# Shaping a nanobody against the ribonuclease VapC

The starting design was a nanobody (VHH) of 125 residues, and it had no reliably modelled position on its target, the ribonuclease VapC from a Spirochaetota bacterium. Every structure and binding effect described here was predicted by computation, and none was measured.

Target sequence, possibly one domain of the protein: MAMKRGDIVFLDTNILLAATDAGRSVHHVAVGVFQDLPGEGVHLAVSGQVLREYLVVATRPVKNNGLGLALRDAIENIIEFRSRTIFLEENLDTSEGLVDLLSQTGTRGKRIHDMNIAATMISHRIRILMTFNPGDFTGIPVIEVRVPGGD

Starting nanobody: QVQLVESGGGSVQAGGSLRLSCAASGKTSDIVSMGWFRQAPGKEREGVAALRRRSGSTYYADSVKGRFTVSLDNAKNTVYLQMNSLKPEDTALYYCAAVDWPPRNPLGPSRYDYWGQGTQVTVSA

Predicted starting complex, target first:
Amino acid sequence: MAMKRGDIVFLDTNILLAATDAGRSVHHVAVGVFQDLPGEGVHLAVSGQVLREYLVVATRPVKNNGLGLALRDAIENIIEFRSRTIFLEENLDTSEGLVDLLSQTGTRGKRIHDMNIAATMISHRIRILMTFNPGDFTGIPVIEVRVPGGD
Amino acid sequence: QVQLVESGGGSVQAGGSLRLSCAASGKTSDIVSMGWFRQAPGKEREGVAALRRRSGSTYYADSVKGRFTVSLDNAKNTVYLQMNSLKPEDTALYYCAAVDWPPRNPLGPSRYDYWGQGTQVTVSA
Repeated sequence: MAMKRGDIVFLDTNILLAATDAGRSVHHVAVGVFQDLPGEGVHLAVSGQVLREYLVVATRPVKNNGLGLALRDAIENIIEFRSRTIFLEENLDTSEGLVDLLSQTGTRGKRIHDMNIAATMISHRIRILMTFNPGDFTGIPVIEVRVPGGD
Repeated sequence: QVQLVESGGGSVQAGGSLRLSCAASGKTSDIVSMGWFRQAPGKEREGVAALRRRSGSTYYADSVKGRFTVSLDNAKNTVYLQMNSLKPEDTALYYCAAVDWPPRNPLGPSRYDYWGQGTQVTVSA
């Protein structure tokens, strides 16, 4: 599943988490997303939602399944992520697209956050999502889901 | 790749000052953090001071806070360590290090991939 020069790939929050958590088995694969793909002409994208979700988990204590980072260091990581990515704003089209997507899928509860990522992508005409949890995005035909280091 | 060359080490009496320099060359645009580390005889290498290149944020070991200052000249790709009020316990081989990915702990030596050869600092009583 080769990326092409000029492709824009939206990064799910778990990519950012794995890239800054050396204890994860997929850590080096996630770092490779940031370090290798831009050299191949691939552009990386995130949204305010992804960066906010990163901050929540990165600063959560390890005992509560977070990264246990001091706030200062989590913010430094956000600075590095923003320098390496295109920032996609949520706008009215995103909000309207979310409602349409929820009506079509019947998604409820916490899974609505995943649908909002998809709605953000759709409103910016971004088709490729990179995530370690592809099952979270099944049933969204306009989104092509890619797993780093996999097929 | 990144090459690091330290300079500015030497001998000084307690209370004195030294300024270390570390010139970086190669793919320096990829560097996200640089730091100074030291190793005294019989001890493990420890972080002294570090900075985040993009934000300019600085980090210091408790033992050197208020006495040492780390800084970066981006135009020269050179990181400096100004060491004031030196003490005999500051005697060590000082290394410059760099990494091209954000370290979880900027003072943690295991997070750094590129290392200089070291410059000796000796502080006599």

Residues are numbered sequentially along each chain, without an antibody numbering scheme. All mutations were in the nanobody, within its three binding loops, CDR1, CDR2 and CDR3. Each trial was built on and compared with the baseline, meaning the best design up to that point.

## The nanobody's CDR2 and CDR3 loops

Trial 1 combined T58I in CDR2 with W101F in CDR3, replacing a hydroxyl with a hydrocarbon group and shrinking an aromatic side chain. With the starting placement uncertain, neither old residue had a known partner on the target. The pair ranked lower than the baseline. The variant's placement was also uncertain, so the loss could not be traced to a contact or to either mutation.

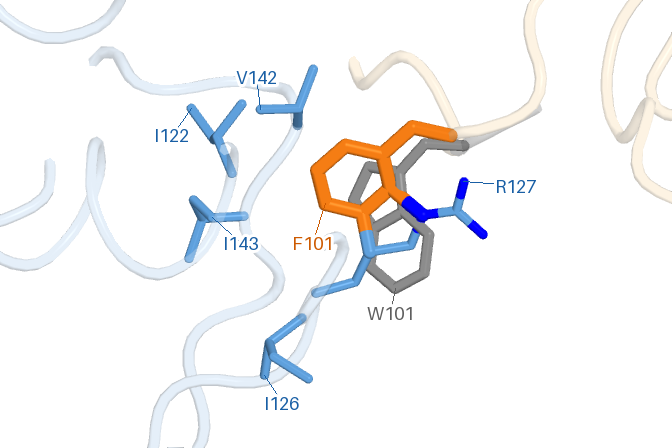
W101F near target I122, I126 and R127, with the old binder overlaid on the new pose; close-ups show the old side chain in gray, the new one in orange and target residues in blue. Dashes in these pictures mark polar contacts in a single prediction; the description keeps to bonds found in a majority of the models.

Trial 2 made S57T, adding a methyl group to a CDR2 serine whose contacts were unknown. This was predicted to diminish binding. Threonine keeps the hydroxyl but restricts the backbone more, which may have mattered, although no dependable model of the complex emerged to show it.

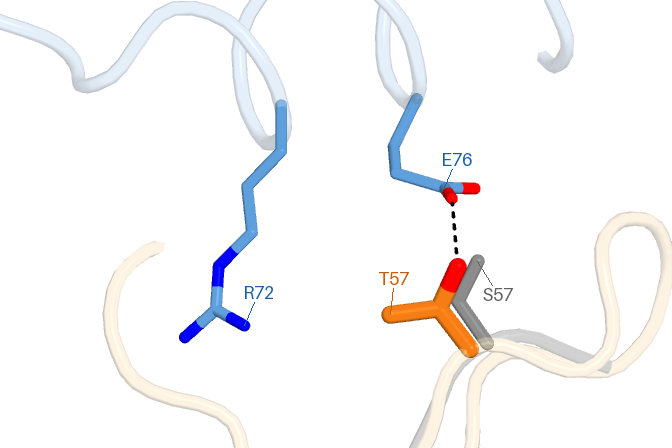
S57T with target R72 and E76.

In trial 3, S57R put a long, positive side chain at the same position, while R104G removed one from CDR3. Neither original residue had established contacts. The variant ranked lower and still lacked a clear docking position, leaving the cause open.

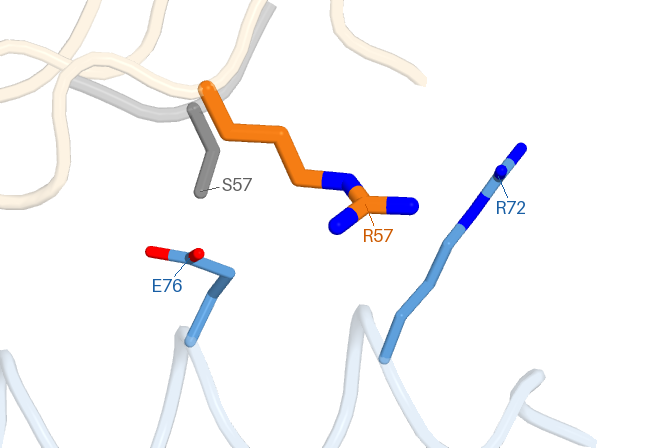
S57R with target R72 and E76.

Trial 4 returned to the tryptophan, whose partners were still undefined, with W101E. The exchange of a large aromatic ring system for a negative charge was predicted to diminish binding. There were no trustworthy contacts to inspect, but both variants lacking W101 had now lost ground, hinting that its rings were useful.

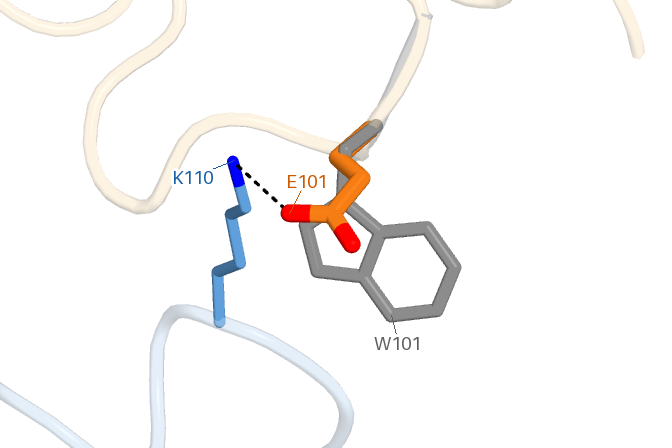
W101E near target K110, with the old binder overlaid on the new pose.

Next door, trial 5 tested D100E, lengthening an acidic CDR3 residue of unknown role by one carbon. The ranking was essentially unchanged, and the binder's position remained unresolved. The baseline kept its aspartate.

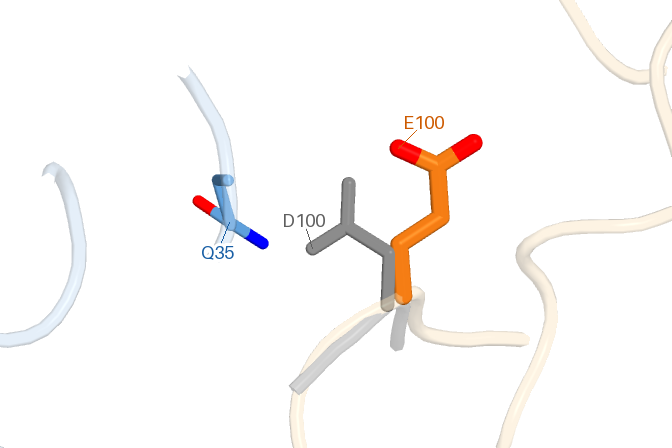
D100E with target Q35.

Trial 6 made R54S in CDR2, removing the charge and reach of an arginine with no assigned partner. It ranked lower. A lost polar interaction was one possible cause, but neither complex was modelled securely enough to confirm that.

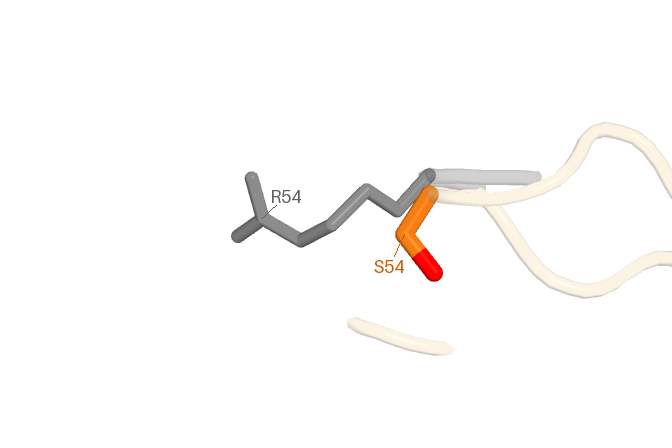
R54S, with the old binder overlaid on the new pose and no target residue close enough to be drawn.

Trial 7 replaced two adjacent CDR3 prolines, neither with known contacts, through P102L and P103L. The pair was predicted to boost binding greatly, and the variant became the baseline. The nanobody now had a well-defined position on a mostly helical face of VapC. Its L102 packed against target T20, N77, E80 and F81, while L103 made no consistent contact.

Proline locks the backbone and cannot donate a backbone hydrogen bond. Removing two may have let the loop take a shape that suited the target, while leucine supplied nonpolar surface next to target F81. Since the mutations came together, their shares of the gain could not be separated.

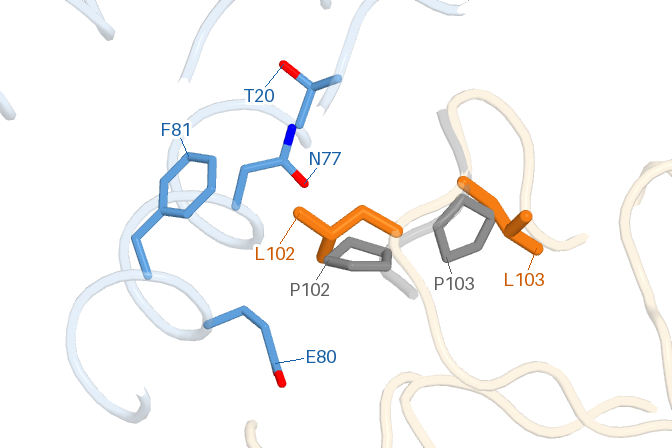
P102L and P103L with target T20, N77, E80 and F81.

## The target's Q35, L67–L69 loop and R72–D73

Trial 8 paired D100A with R104N. In the new baseline, the backbone of binder D100 formed a hydrogen bond to target Q35. Binder R104 lay against target L69 and bonded to the backbone of L67. The double mutant ranked lower.

A100 kept the backbone bond. N104 still touched L69, but exchanged the L67 bond for hydrogen bonds to target N77 and the backbone of T20. Arginine's long reach may have suited the target loop better, although D100A could also have contributed. New hydrogen bonds evidently did not guarantee a better design.

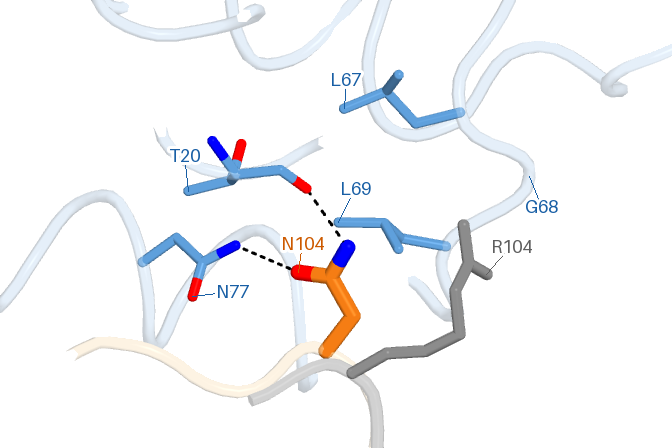
R104N with target T20, L67, G68, L69 and N77.

Trial 9 made T58G, at a CDR2 residue whose backbone formed a hydrogen bond to target R72. Predicted binding stayed about the same, and the threonine was retained. G58 made the same bond, which probably explained the tolerance, since a main-chain contact can survive the loss of a side chain.

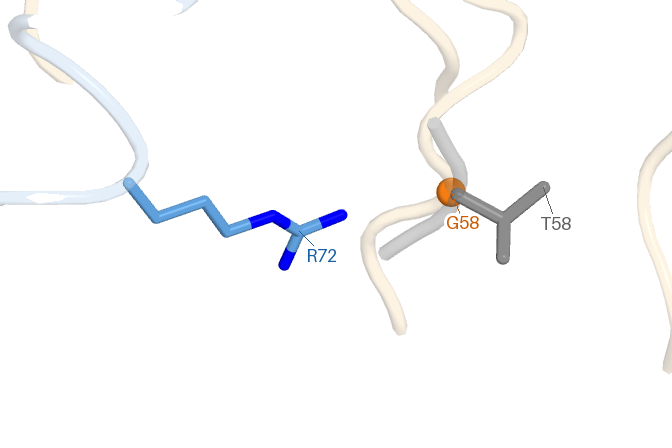
T58G with target R72.

Trial 10 combined R52E with R104N. Binder R52, in CDR2, formed a salt bridge with target D73 and rested against E76, while R104 held the target loop at L67 and L69. This variant ranked far lower and could no longer be placed reliably. A glutamate facing two acidic residues would be expected to repel them. That was a plausible cause, particularly as the complex had survived R104N in trial 8, but R52E was not tested alone.

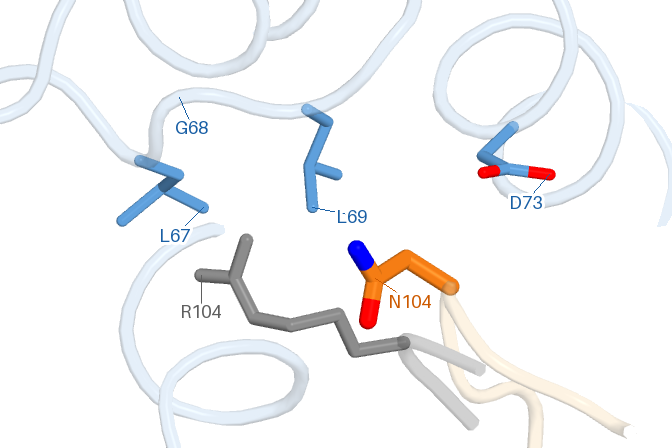
R104N with target L67, G68, L69 and D73, with the variant overlaid on the earlier design's pose.

## Along the target helices

Trial 11 joined R52H to W101Y. Binder R52 supplied the salt bridge to target D73. Binder W101 packed against target V31, F34, Q35 and R84 and formed a hydrogen bond to the backbone of A19. Together, the mutations were predicted to diminish binding severely, and the docking position became uncertain.

Either could have been responsible. Histidine is shorter than arginine and mostly uncharged at neutral pH. Tyrosine offers less ring surface than tryptophan and places its hydrogen bond donor elsewhere.

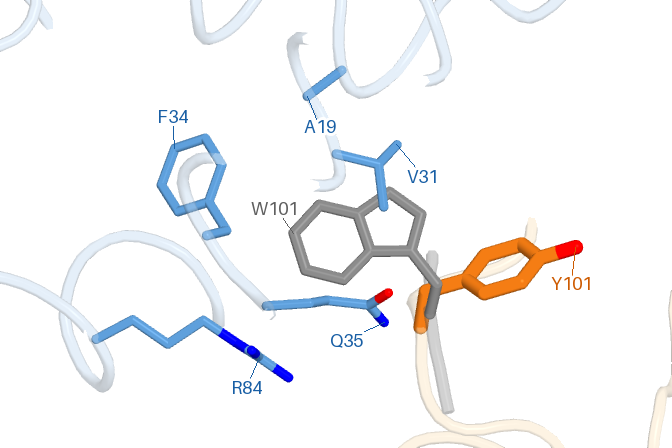
W101Y with target A19, V31, F34, Q35 and R84, with the variant overlaid on the earlier design's pose.

Trial 12 made S57K and L102I. The serine had formed a hydrogen bond to target E76, and the leucine sat against T20, N77, E80 and F81. The variant fell far below the baseline in rank, with no dependable arrangement of the two proteins.

Lysine complements glutamate in charge, but it may have been too long for a spot that serine already reached. That would fit the earlier losses in variants carrying threonine or arginine there. Isoleucine branches closer to the backbone than leucine and may have packed poorly. This trial could not distinguish the two explanations.

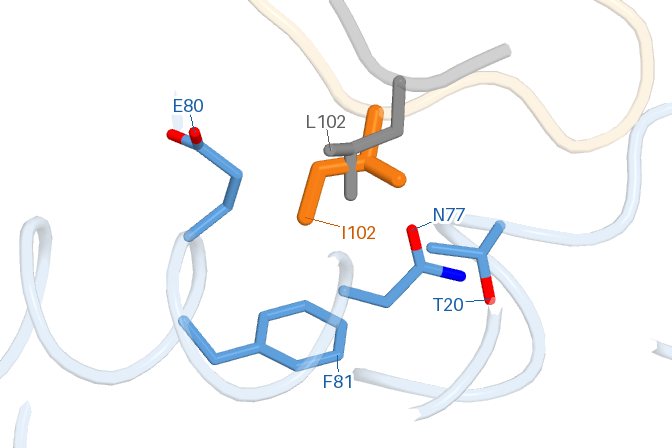
L102I with target T20, N77, E80 and F81.

In trial 13, D100G removed the side chain of the residue whose backbone bonded to target Q35. The variant ranked about level with the baseline and was not carried forward. G100 preserved the bond. Elsewhere, binder R104 gained a hydrogen bond to the backbone of target G68, and L102 lost contact with T20. As at position 58, the main chain appeared to do the work.

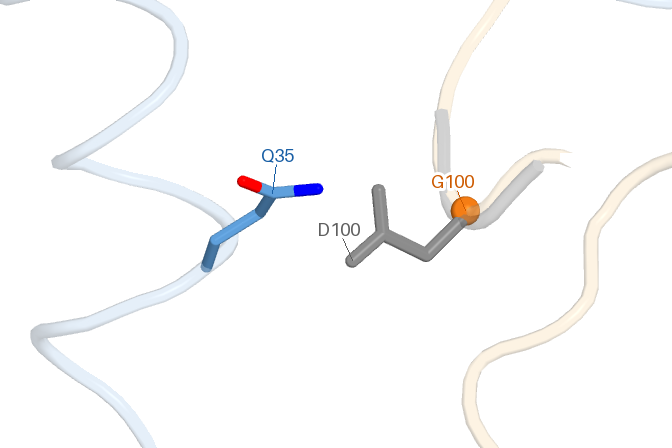
D100G with target Q35.

Trial 14 moved to CDR1 with V32L, enlarging a valine that packed against target E80. One added carbon was predicted to diminish binding sharply, and the complex lost its defined geometry. The extra length may have crowded the target helix or disturbed the neighboring binder loops, although no reliable structure was available to check this.

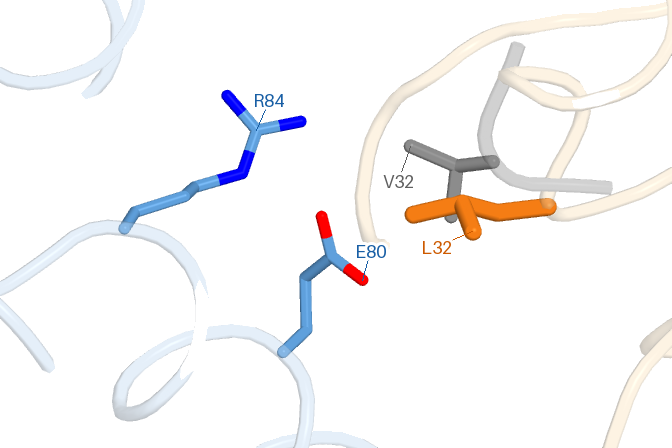
V32L with target E80 and R84.

Trial 15 tested L102F, putting an aromatic ring in place of the leucine that touched target T20, N77, E80 and F81. It ranked lower. F102 kept the contacts with N77, E80 and F81 but lost T20. That loss was a weak explanation, because it had also occurred in trial 13 without a penalty. More likely, the broad, flat ring fitted the site less well than leucine did.

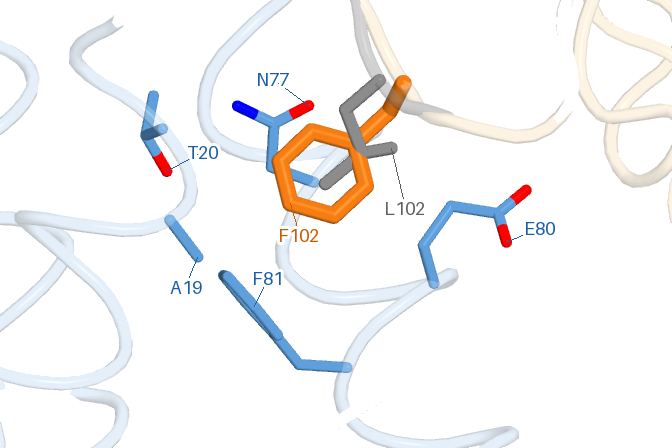
L102F with target A19, T20, N77, E80 and F81.

## The rim at target A22 and the acidic patch

Trial 16 made R111Q, neutralizing a CDR3 arginine that only grazed target A22. The variant ranked higher and became the baseline. Q111 had no lasting contact with the target. Elsewhere, L102 lost its contact with target T20, and binder R54 came close to target R84, another positive residue. These changes did not explain the gain. Removing an unpartnered charge may have helped indirectly, through overall electrostatics or the shape of the loop.

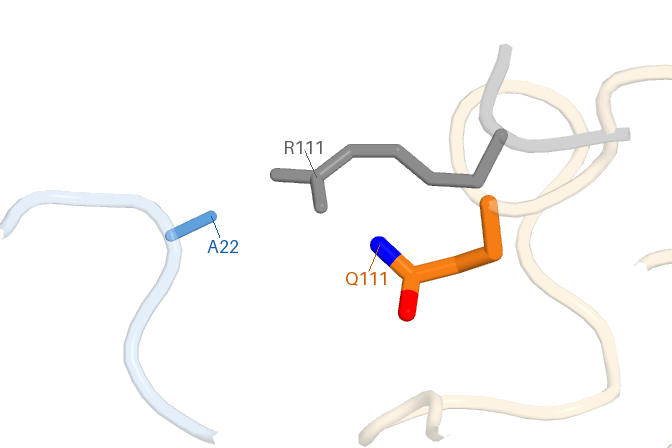
R111Q with target A22.

Trial 17 made R52K, keeping a positive charge on the residue that paired with target D73 and leaned on E76. The mutation was predicted to diminish binding. K52 still packed against E76, but the salt bridge was gone. Arginine reaches farther and its flat guanidinium group can make paired hydrogen bonds to a carboxylate, so geometry probably mattered as well as charge. This reading also fitted the losses in the variants with glutamate or histidine there.

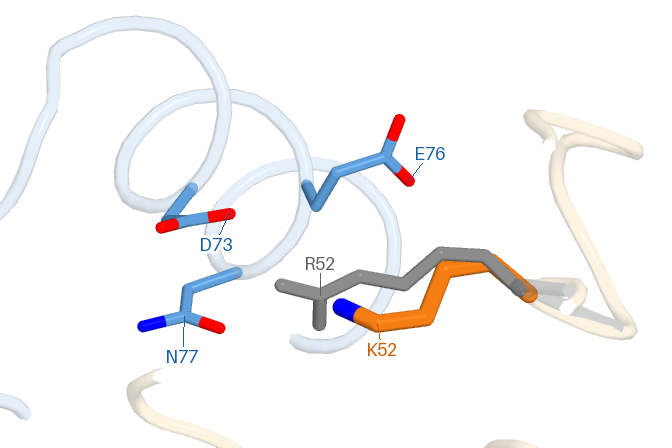
R52K with target D73, E76 and N77.

## The assembled interface

The best design overall came from trial 16 and carried P102L, P103L and R111Q. It ranked far higher than the start, and its interface was predicted with confidence.

Final nanobody: QVQLVESGGGSVQAGGSLRLSCAASGKTSDIVSMGWFRQAPGKEREGVAALRRRSGSTYYADSVKGRFTVSLDNAKNTVYLQMNSLKPEDTALYYCAAVDWLLRNPLGPSQYDYWGQGTQVTVSA

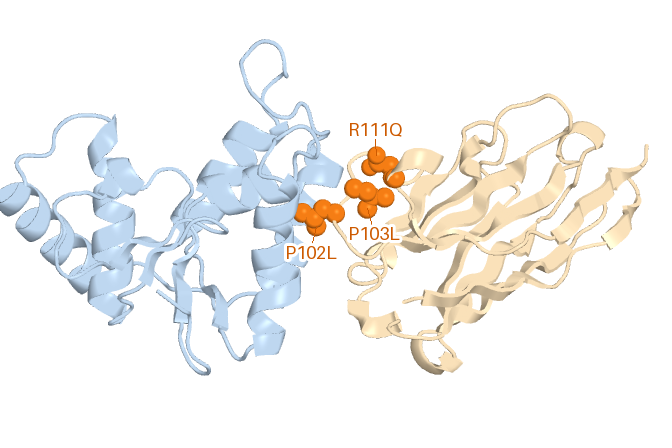
The final complex, with the target in pale blue, the binder in pale orange and the side chains that differ from the start as orange spheres.

## What VapC wants from a binder

The predictions favored two nonpolar anchors in CDR3. Binder W101 covered target A19, V31, F34, Q35 and R84 and bonded to the A19 backbone, while L102 fitted against N77, E80 and F81. Leucine at 102 and 103, introduced together in place of prolines, accompanied the largest gain. Binder R104 extended the interface to target L67 and L69, and CDR1 supplied a compact V32 against E80.

Along the acidic helix, the models favored arginines and small hydroxyl side chains in CDR2. Binder R52 paired with target D73, which also received a hydrogen bond from Y59. Binder R54 paired with E80, packed on I79 and bonded to S83, while S55 and S57 bonded to E76. The roles of S55 and Y59 rested on structure alone, as neither was mutated.

Binder positions 58 and 100 made backbone contacts and tolerated glycine, and the peripheral position 111 did better with glutamine than with arginine. The predictions argued against enlarging V32, S57 or L102, shortening R54, and replacing R52 or W101, with variants lacking R104 also ranking lower, though always alongside another mutation. Even conservative exchanges, such as lysine for R52 or leucine for V32, were predicted to cost binding, so this surface appeared to ask for the exact shape and reach of a side chain as well as its chemical class.